# Mutating an antibody Fv against a cyanobacterial TPS domain protein

The target was the filamentous haemagglutinin FhaB/tRNA nuclease CdiA-like TPS domain-containing protein from Cyanophyceae, or possibly one domain of it.

Target sequence: MAALTDITWQQLEAASGLSFISSDSSGLIIRLQPLTGSNSTNKNSPGVVQALFKLREFAAIAQVSANQGKVIGERLASFPPSSSGTAVDGYVIQAGQIIAKNPLSNTGLGGVNN

Starting Fv, numbered sequentially along each chain: VH: QVQLQESGPGLVKPSETLSLTCTVSGFSIDYNWWHWVRQAPGKGLEWLGVIFPSIFIEYNTPFTSRLTISVDTSKNQFSLKLSSVTAADTAVYYCARRNFNHEIHWGQGTLVTVSS VL: EIVLTQSPDFQSVTPKEKVTITCRASQSIGKSLHWYQQKPDQSPKLLIKHASELLSGIPSRFSGSGSGTDFTLTINSLEAEDAATYYCQQHYMFPLTFGQGTKLEIK

This is the structural model for those sequences.
């Protein structure tokens, strides 16, 4: 069974054009402020939807980069294009999927291919 | 050789829409970050926004209601529309390309004057 | 948004001397800072990415240093062709922002 292809954190950060991933003695760190626009140090601060959606969008861009030169069956497909509805009351609904393959060993999620 | 060229009217009347196109030669417009940046005469650089075709758009906060950036992949071009212009929108407008290595290529710039 | 403040605004400099330009960010931005050169009537040109990484084709007399809030562009032996305006630009978060610029002239 071929190993699943996935993007790296370096590829995701490069795709963003921003710089919010660093490392220290504890491992890799994702800084939230570039994702949420907030510099709060308090766990009670909001911003989870915005941070996760931005990370998903940057992953989709990284996926485009990682797929360059790949043939059908080898392309990562875990981050398909997101959708947007029509604006209502000053808002538009956006939706984005993350699609993963879970091995029957339950040893961790990987990306899907198509 | 990669080249970016801005084009559009050099004069726009107040309250109208400023429209510019950046034509890209040397590679496909897909798979890159495409920026618009402007510079008022004698002033500094101001980032307007960015598009990654089909996936991502971000606008600078003061422009979110007036600015549209779009891509025409069949013509290998991307465009800027800025509505309701005033004299404060008089500037040299640059298009710019960024790749994944943070290498940046700029167009020559085009002066747009907003005047009656 | 992140404000970048450059110093000095203007400097008249003798050729062959060392020039130092600073950029201060309103909050920590790690090394997420670029330096551009803009000669009169020309487009900006990227000199240094990520605070200290010199781009290919840029003369070795240019260097960048700093992290966090304080950044420095150094020209170790100024050449006449270095007369230009220099901008810092942060890429830590949107909106992307530039410093106000530092104009260098030759005495």
């Amino acid at each position: 069974m071929a190993a699943l292809t996935d993007i790296t954190w370096q590829q995701l950060e490069a795709a963003s054009g921003l710089s919010f991933i660093s490392s220290d003695s504890s491992g890799l760190i994702i800084r939230l402020q570039p994702l949420t626009g907030s510099n709060s140090t308090n766990k009670n601060s909001p911003g989870v939807v915005q941070a996760l959606f931005k990370l998903r969008e940057f992953a989709a861009i990284a996926q485009v980069s990682a797929n360059q030169g790949k043939v059908i069956g080898e392309r990562l497909a875990s981050f398909p294009p997101s959708s947007s509805g029509t604006a209502v009351d000053g808002y538009v609904i956006q939706a984005g999927q993350i699609i993963a393959k879970n091995p029957l060993s339950n040893t961790g999620l990987g990306g899907v291919n198509n | 050789q990669v080249q970016l060229q801005e084009s559009g009217p050099g004069l726009v009347k107040p309250s109208e829409t400023l429209s510019l196109t950046c034509t890209v030669s040397g590679f496909s417009i897909d798979y890159n970050w495409w920026h618009w940046v402007r510079q008022a005469p004698g002033k500094g650089l101001e980032w307007l926004g960015v598009i990654f075709p089909s996936i991502f758009i971000e606008y600078n906060t003061p422009f979110t209601s007036r600015l549209t950036i779009s891509v025409d992949t069949s013509k290998n071009q991307f465009s800027l529309k800025l509505s309701s212009v005033t004299a404060a929108d008089t500037a040299v407008y640059y298009c710019a390309r960024r790749n994944f290595n943070h290498e940046i290529h700029w167009g020559q710039g085009t002066l747009v004057t907003v005047s009656s | 948004e992140i404000v970048l403040t450059q110093s000095p605004d203007f400097q008249s400099v003798t050729p062959k001397e060392k020039v130092t330009i600073t950029c201060r960010a309103s909050q920590s931005i790690g090394k997420s800072l670029h330096w551009y050169q803009q000669k009169p009537d020309q487009s900006p040109k990227l000199l240094i990415k990520h605070a200290s990484e010199l781009l290919s084709g840029i003369p070795s007399r240019f260097s960048g240093s700093g992290s966090g809030t304080d950044f420095t562009l150094t020209i170790n032996s100024l050449e006449a062709e270095d007369a230009a305006t220099y901008y810092c630009q942060q890429h830590y978060m949107f909106p992307l922002t530039f410093g106000q610029g530092t104009k260098l002239e030759i005495k």

All structures and binding outcomes here were predicted by a model, and none was measured.

## Round 1: light Met93→Leu

After light Met93→Leu, predicted binding deteriorated sharply. The methionine, in CDR-L3, had rested against target Gln33 and Pro34, and with leucine the model could not place the antibody reliably. Both side chains are hydrophobic, so perhaps branched leucine could not follow the surface as flexible methionine did.

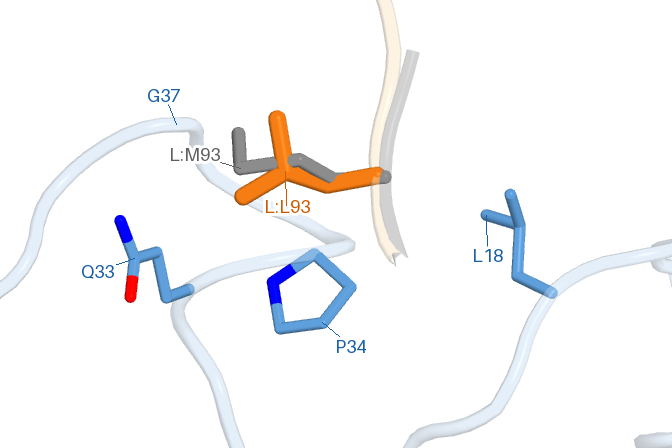
Light Met93→Leu, with the old side chain gray, the new one orange, and target Leu18, Gln33, Pro34 and Gly37 blue. These views use one predicted model apiece and draw its polar contacts as dashes; a bond that most other predictions lack is treated as absent in the text.

## Round 2: heavy Asn99→Asp / light Ser32→Ala

Following heavy Asn99→Asp / light Ser32→Ala, the modelled complex showed improved binding, and this became the incumbent. Heavy 99 made no stable target contact before or after. Light Ser32 gave up a hydrogen bond to target Ser19, which alanine only grazed. The contacts did not explain the gain, and we cannot credit either mutation alone.

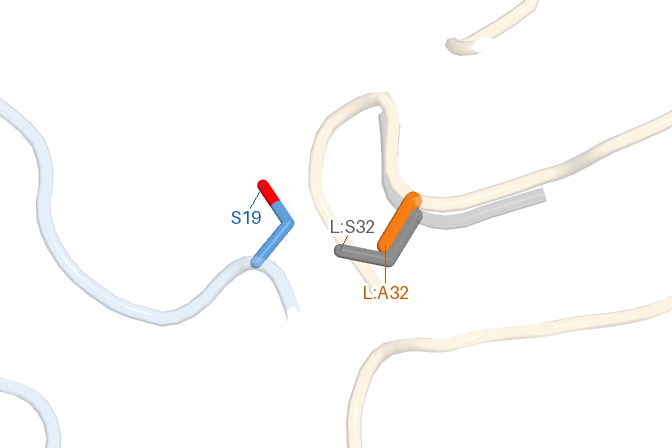
Light Ser32→Ala beside target Ser19.

## Round 3: heavy Arg98→Lys / light Phe94→Arg

With heavy Arg98→Lys / light Phe94→Arg installed, the antibody was predicted to be an inferior binder. Both new side chains hydrogen-bonded to target backbone: lysine at Gly17, where the old arginine had packed, and light Arg94 at Ser16, while keeping phenylalanine's contact with target Leu18. But heavy Phe52, Ile55 and Phe56 each lost hydrophobic packing, which may have outweighed those bonds.

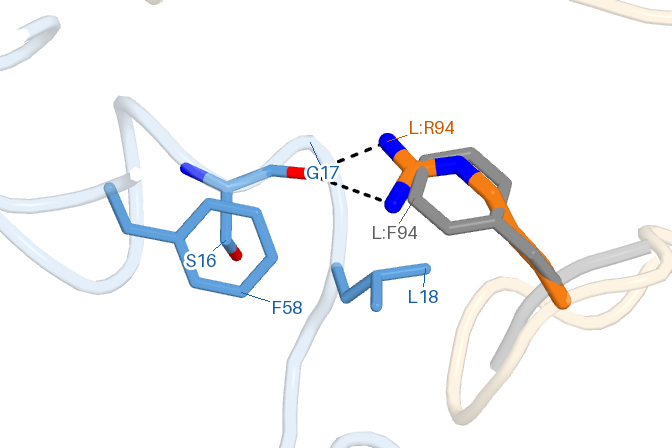
Light Phe94→Arg with target Ser16, Gly17, Leu18 and Phe58.

## Round 4: heavy Phe100→Leu / light His91→Gln

For heavy Phe100→Leu / light His91→Gln, the model returned severely impaired binding. Heavy Phe100 had sat against target Ala15, Ile61 and Ser65, and light His91 had shared a backbone-to-backbone hydrogen bond with target Ser19. No trustworthy pose emerged, so the damage could not be divided between them.

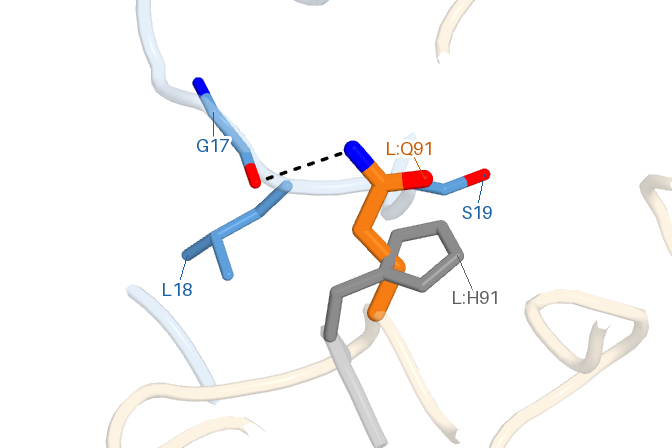
Light His91→Gln with target Gly17, Leu18 and Ser19.

## Round 5: heavy Trp33→Val

Relative to the incumbent, heavy Trp33→Val made the predicted interaction stronger, and it was carried forward. Tryptophan had touched target Ala15 and Ile61, whereas valine hardly reached Ala15. Meanwhile, light His91 gained packing against target Leu18 and Ser19. Removing bulk from CDR-H1 may have let the target settle closer to the light chain.

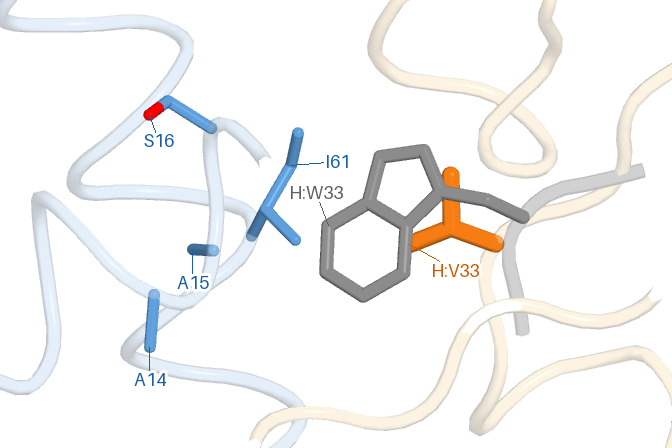
Heavy Trp33→Val with target Ala14, Ala15, Ser16 and Ile61.

## Round 6: light His91→Gln / Tyr92→Phe

After light His91→Gln / Tyr92→Phe, computed binding fell steeply. Both positions kept their partners, while glutamine added a hydrogen bond to the target's Gly17 backbone and phenylalanine reached target Gln33. However, the pose moved: CDR-H3 gained hydrogen bonds to target Gln10, and CDR-H2 lost contacts with target Phe58, Ala60 and Val64. Again, polar gains seemed a poor trade for hydrophobic packing.

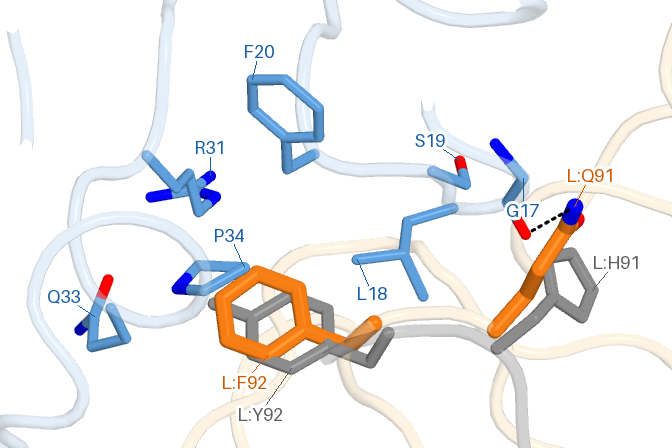
Light His91→Gln / Tyr92→Phe with target Gly17 through Phe20, Arg31, Gln33 and Pro34.

## Round 7: heavy Arg98→Ala

Following heavy Arg98→Ala, the complex showed greatly impaired predicted binding. In the incumbent, this CDR-H3 arginine hydrogen-bonded to the backbone of target Ala14 and Ala15 and lay against Gly17. Carbonyls near a helix end suit a long, positive hydrogen-bond donor. Alanine kept none of these contacts, and light His91 and Phe94 lost packing too.

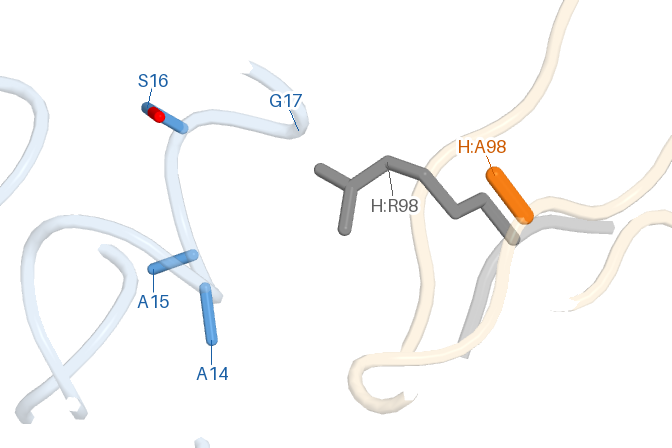
Heavy Arg98→Ala with target Ala14 through Gly17.

## Round 8: heavy Arg98→Trp

With heavy Arg98→Trp in place, the model expected a poorer binder. Tryptophan found no lasting target contact, and light His91 lost its packing against target Leu18 and Ser19. Bulk apparently could not replace arginine's hydrogen bonds, although the setback was smaller than with alanine.

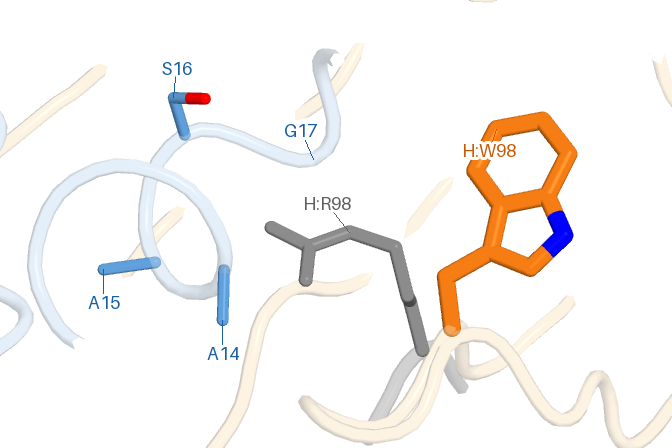
Heavy Arg98→Trp with target Ala14 through Gly17.

## Round 9: heavy Arg98→Ser / Ile104→Val

The prediction for heavy Arg98→Ser / Ile104→Val was much weaker binding. Serine can donate a hydrogen bond, but was probably too short to reach target Ala14 and Ala15. Light Phe94 also lost target Phe58. Heavy 104 had no consistent target contact in either form, and its share of the loss remained unknown.

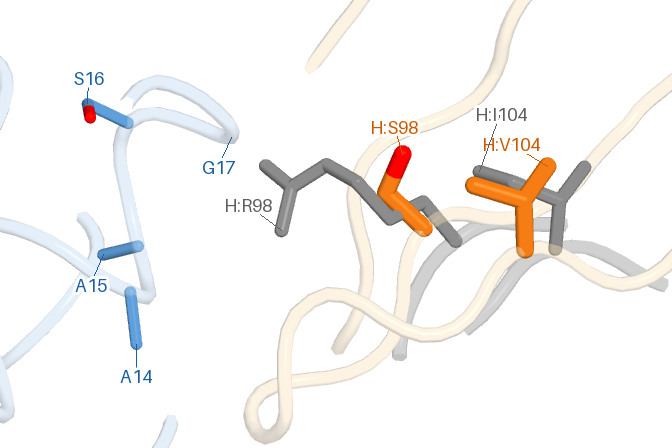
Heavy Arg98→Ser / Ile104→Val with target Ala14 through Gly17.

## Round 10: heavy Phe100→Leu

Compared with the incumbent, heavy Phe100→Leu alone weakened the modelled interaction. The ring had spanned target Ala15, Ile61 and Ser65, while leucine merely brushed Ser65 and Gln68. Light His91 lost its packing as well. A broad aromatic face seemed better suited to bridging these two helical segments.

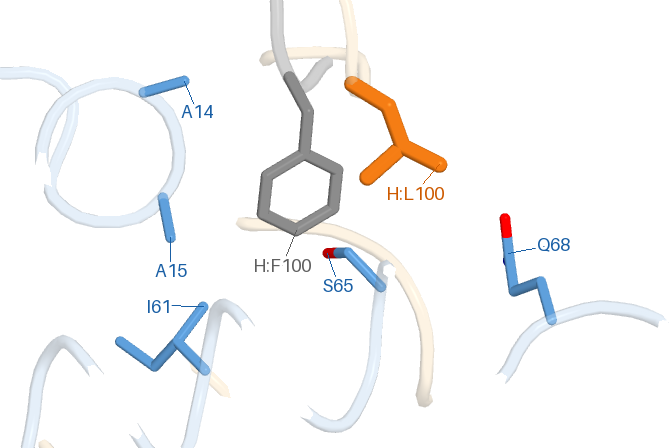
Heavy Phe100→Leu with target Ala14, Ala15, Ile61, Ser65 and Gln68.

## Round 11: light Tyr92→Arg / Phe94→Leu

After light Tyr92→Arg / Phe94→Leu, predicted binding deteriorated badly. Tyrosine had covered target Phe20, Arg31 and Pro34, and phenylalanine had met target Leu18 and Phe58. The variant could not be placed with confidence. Losing two rings, or bringing a positive charge near target Arg31, might have been responsible.

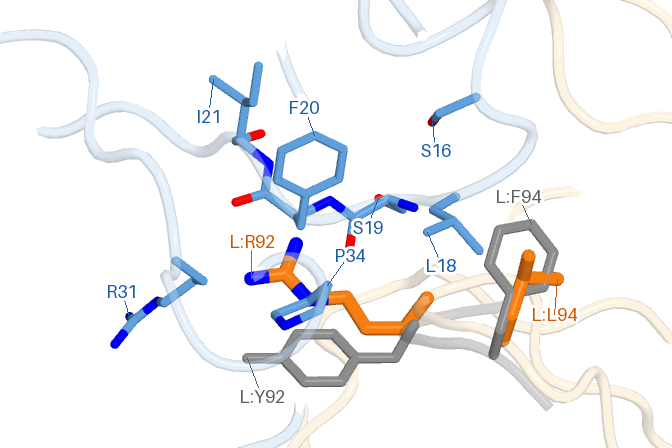
Light Tyr92→Arg / Phe94→Leu, overlaid on the incumbent's pose, near target Leu18, Phe20, Arg31 and Pro34.

## Round 12: heavy Asp30→Met / light Ala32→Leu

Following heavy Asp30→Met / light Ala32→Leu, the complex showed far poorer computed binding. The original residues had only skimmed target Val64 and Ser19, respectively, and the larger pair gave no dependable pose. Crowding at light 32 was plausible, but this round did not isolate it.

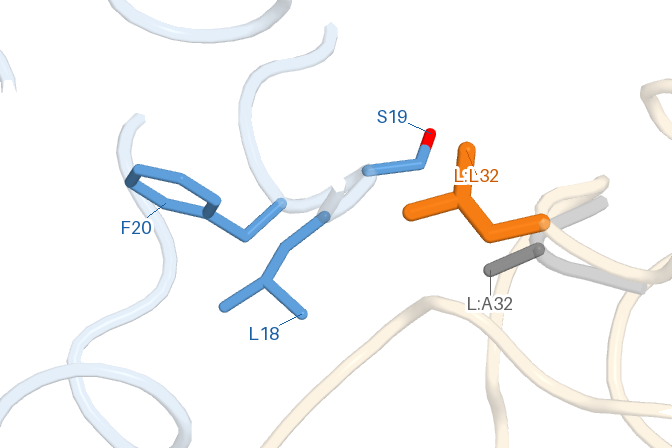
Light Ala32→Leu, overlaid on the incumbent's pose, with target Leu18, Ser19 and Phe20.

## Round 13: heavy Tyr31→Ser / light Phe94→Gly

With heavy Tyr31→Ser / light Phe94→Gly installed, the antibody was modelled as a far inferior binder. Serine scarcely reached target Val64 and Gln68, where tyrosine had packed. Glycine lost target Phe58 and kept only a trace of contact with Leu18. Light His91 traded its packing for another hydrogen bond to target Ser19, which apparently could not compensate for two missing rings.

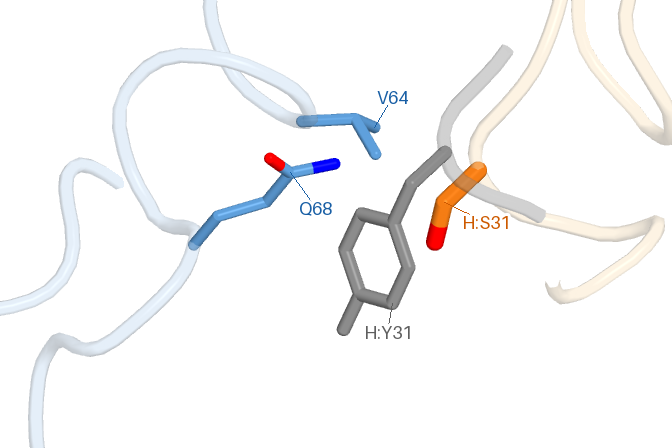
Heavy Tyr31→Ser with target Val64 and Gln68.

## Round 14: light His91→Glu

For light His91→Glu, the model reported heavily impaired binding. Histidine had lain against target Leu18 and Ser19 while its backbone bonded to Ser19. Glutamate left the pose uncertain, possibly because burying a negative charge beside a leucine is costly.

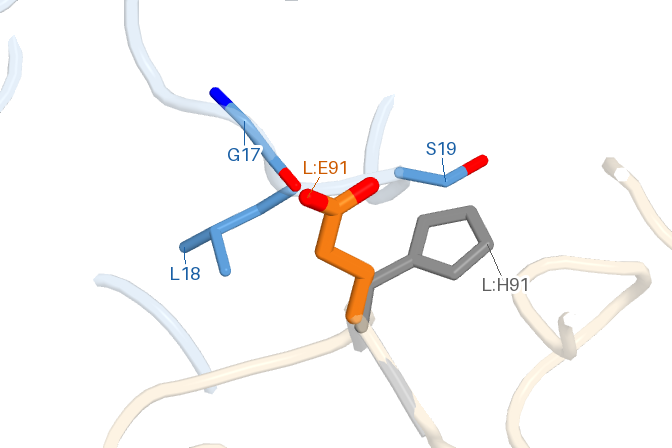
Light His91→Glu, overlaid on the incumbent's pose, with target Gly17, Leu18 and Ser19.

## Round 15: light Ala32→Phe

Relative to the incumbent, light Ala32→Phe made the predicted interaction much weaker. Alanine had just reached target Ser19, and with phenylalanine no convincing arrangement appeared. Together with the leucine in round 12, this suggested little room between CDR-L1 and the target loop.

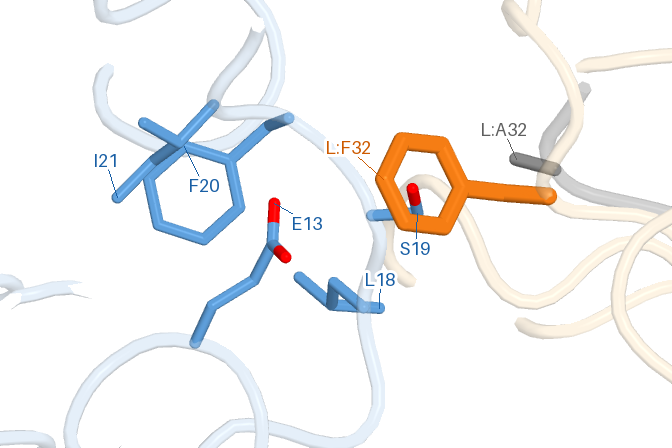
Light Ala32→Phe, overlaid on the incumbent's pose, with target Glu13 and Leu18 through Ile21.

## Round 16: light Tyr92→Asp

After light Tyr92→Asp, modelled binding dropped sharply. Aspartate formed a salt bridge with target Arg31 but gave up the ring's packing against Phe20, Arg31 and Pro34. Light His91 and Phe94 lost packing too. Matching the charge appeared to be worth less than covering this patch.

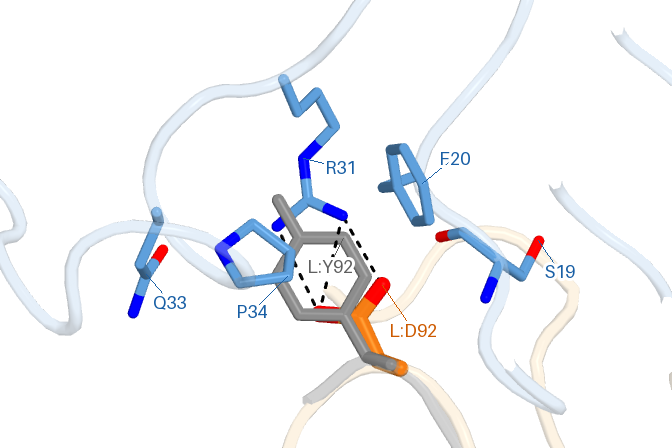
Light Tyr92→Asp with target Ser19, Phe20, Arg31, Gln33 and Pro34.

## Round 17: heavy Ile55→Arg / light Tyr92→Thr

Following heavy Ile55→Arg / light Tyr92→Thr, the complex showed greatly reduced predicted binding. Threonine replaced tyrosine's packing with hydrogen bonds to target Arg31 and the Ser19 backbone. Arginine lost isoleucine's hold on target Ala60 and Ile61. Although heavy Pro53 picked up target Ile61, heavy Phe52 and Phe56 lost contacts along that helix. Either mutation could have contributed.

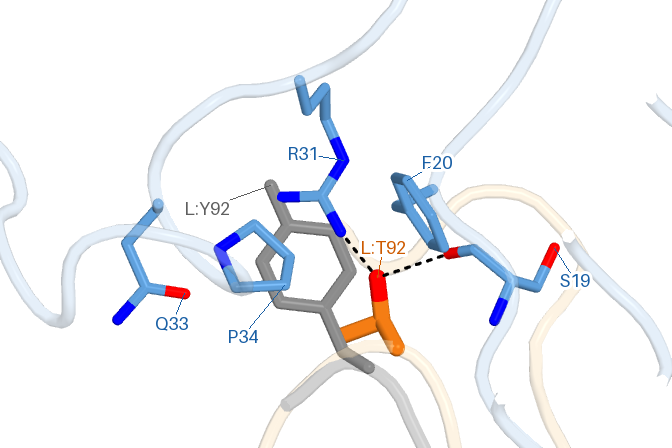
Light Tyr92→Thr with target Ser19, Phe20, Arg31, Gln33 and Pro34.

## Heavy Trp33→Val / heavy Asn99→Asp / light Ser32→Ala together

The best design was the incumbent from round 5, carrying these three mutations. It was predicted to bind far better than the start, with moderate confidence in its interface.

Final sequence: VH: QVQLQESGPGLVKPSETLSLTCTVSGFSIDYNVWHWVRQAPGKGLEWLGVIFPSIFIEYNTPFTSRLTISVDTSKNQFSLKLSSVTAADTAVYYCARRDFNHEIHWGQGTLVTVSS VL: EIVLTQSPDFQSVTPKEKVTITCRASQSIGKALHWYQQKPDQSPKLLIKHASELLSGIPSRFSGSGSGTDFTLTINSLEAEDAATYYCQQHYMFPLTFGQGTKLEIK

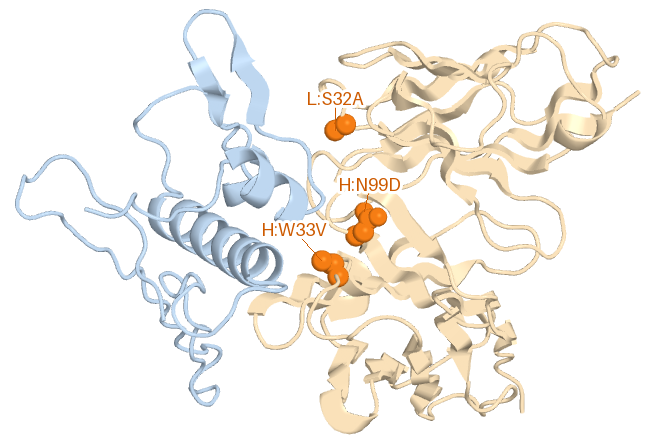
The final complex, with the target pale blue, the antibody pale orange and the mutated side chains as orange spheres.

So what did this target want? Along its helix from Lys54 to Ser65 and on to Gln68, the predictions favored aromatic and hydrophobic cover from heavy Tyr31, Phe52, Ile55, Phe56 and Phe100, alongside a salt bridge from heavy Glu58 to target Lys54. At the backbone of target Ala14 and Ala15, they favored heavy Arg98.

On the light chain, they favored His91 against target Leu18 and Ser19, aromatic Tyr92 and Phe94 against the neighboring nonpolar surfaces, and flexible Met93 against target Gln33 and Pro34. Single mutations supported heavy 98 and 100 and light 91, 92 and 93; the other assignments rested on paired mutations or contacts alone.

The predictions also favored modest size at heavy 33 and a small residue at light 32. They disfavored bulk at light 32, acids at light 91 or 92, and new hydrogen bonds or salt bridges that came at the expense of packing.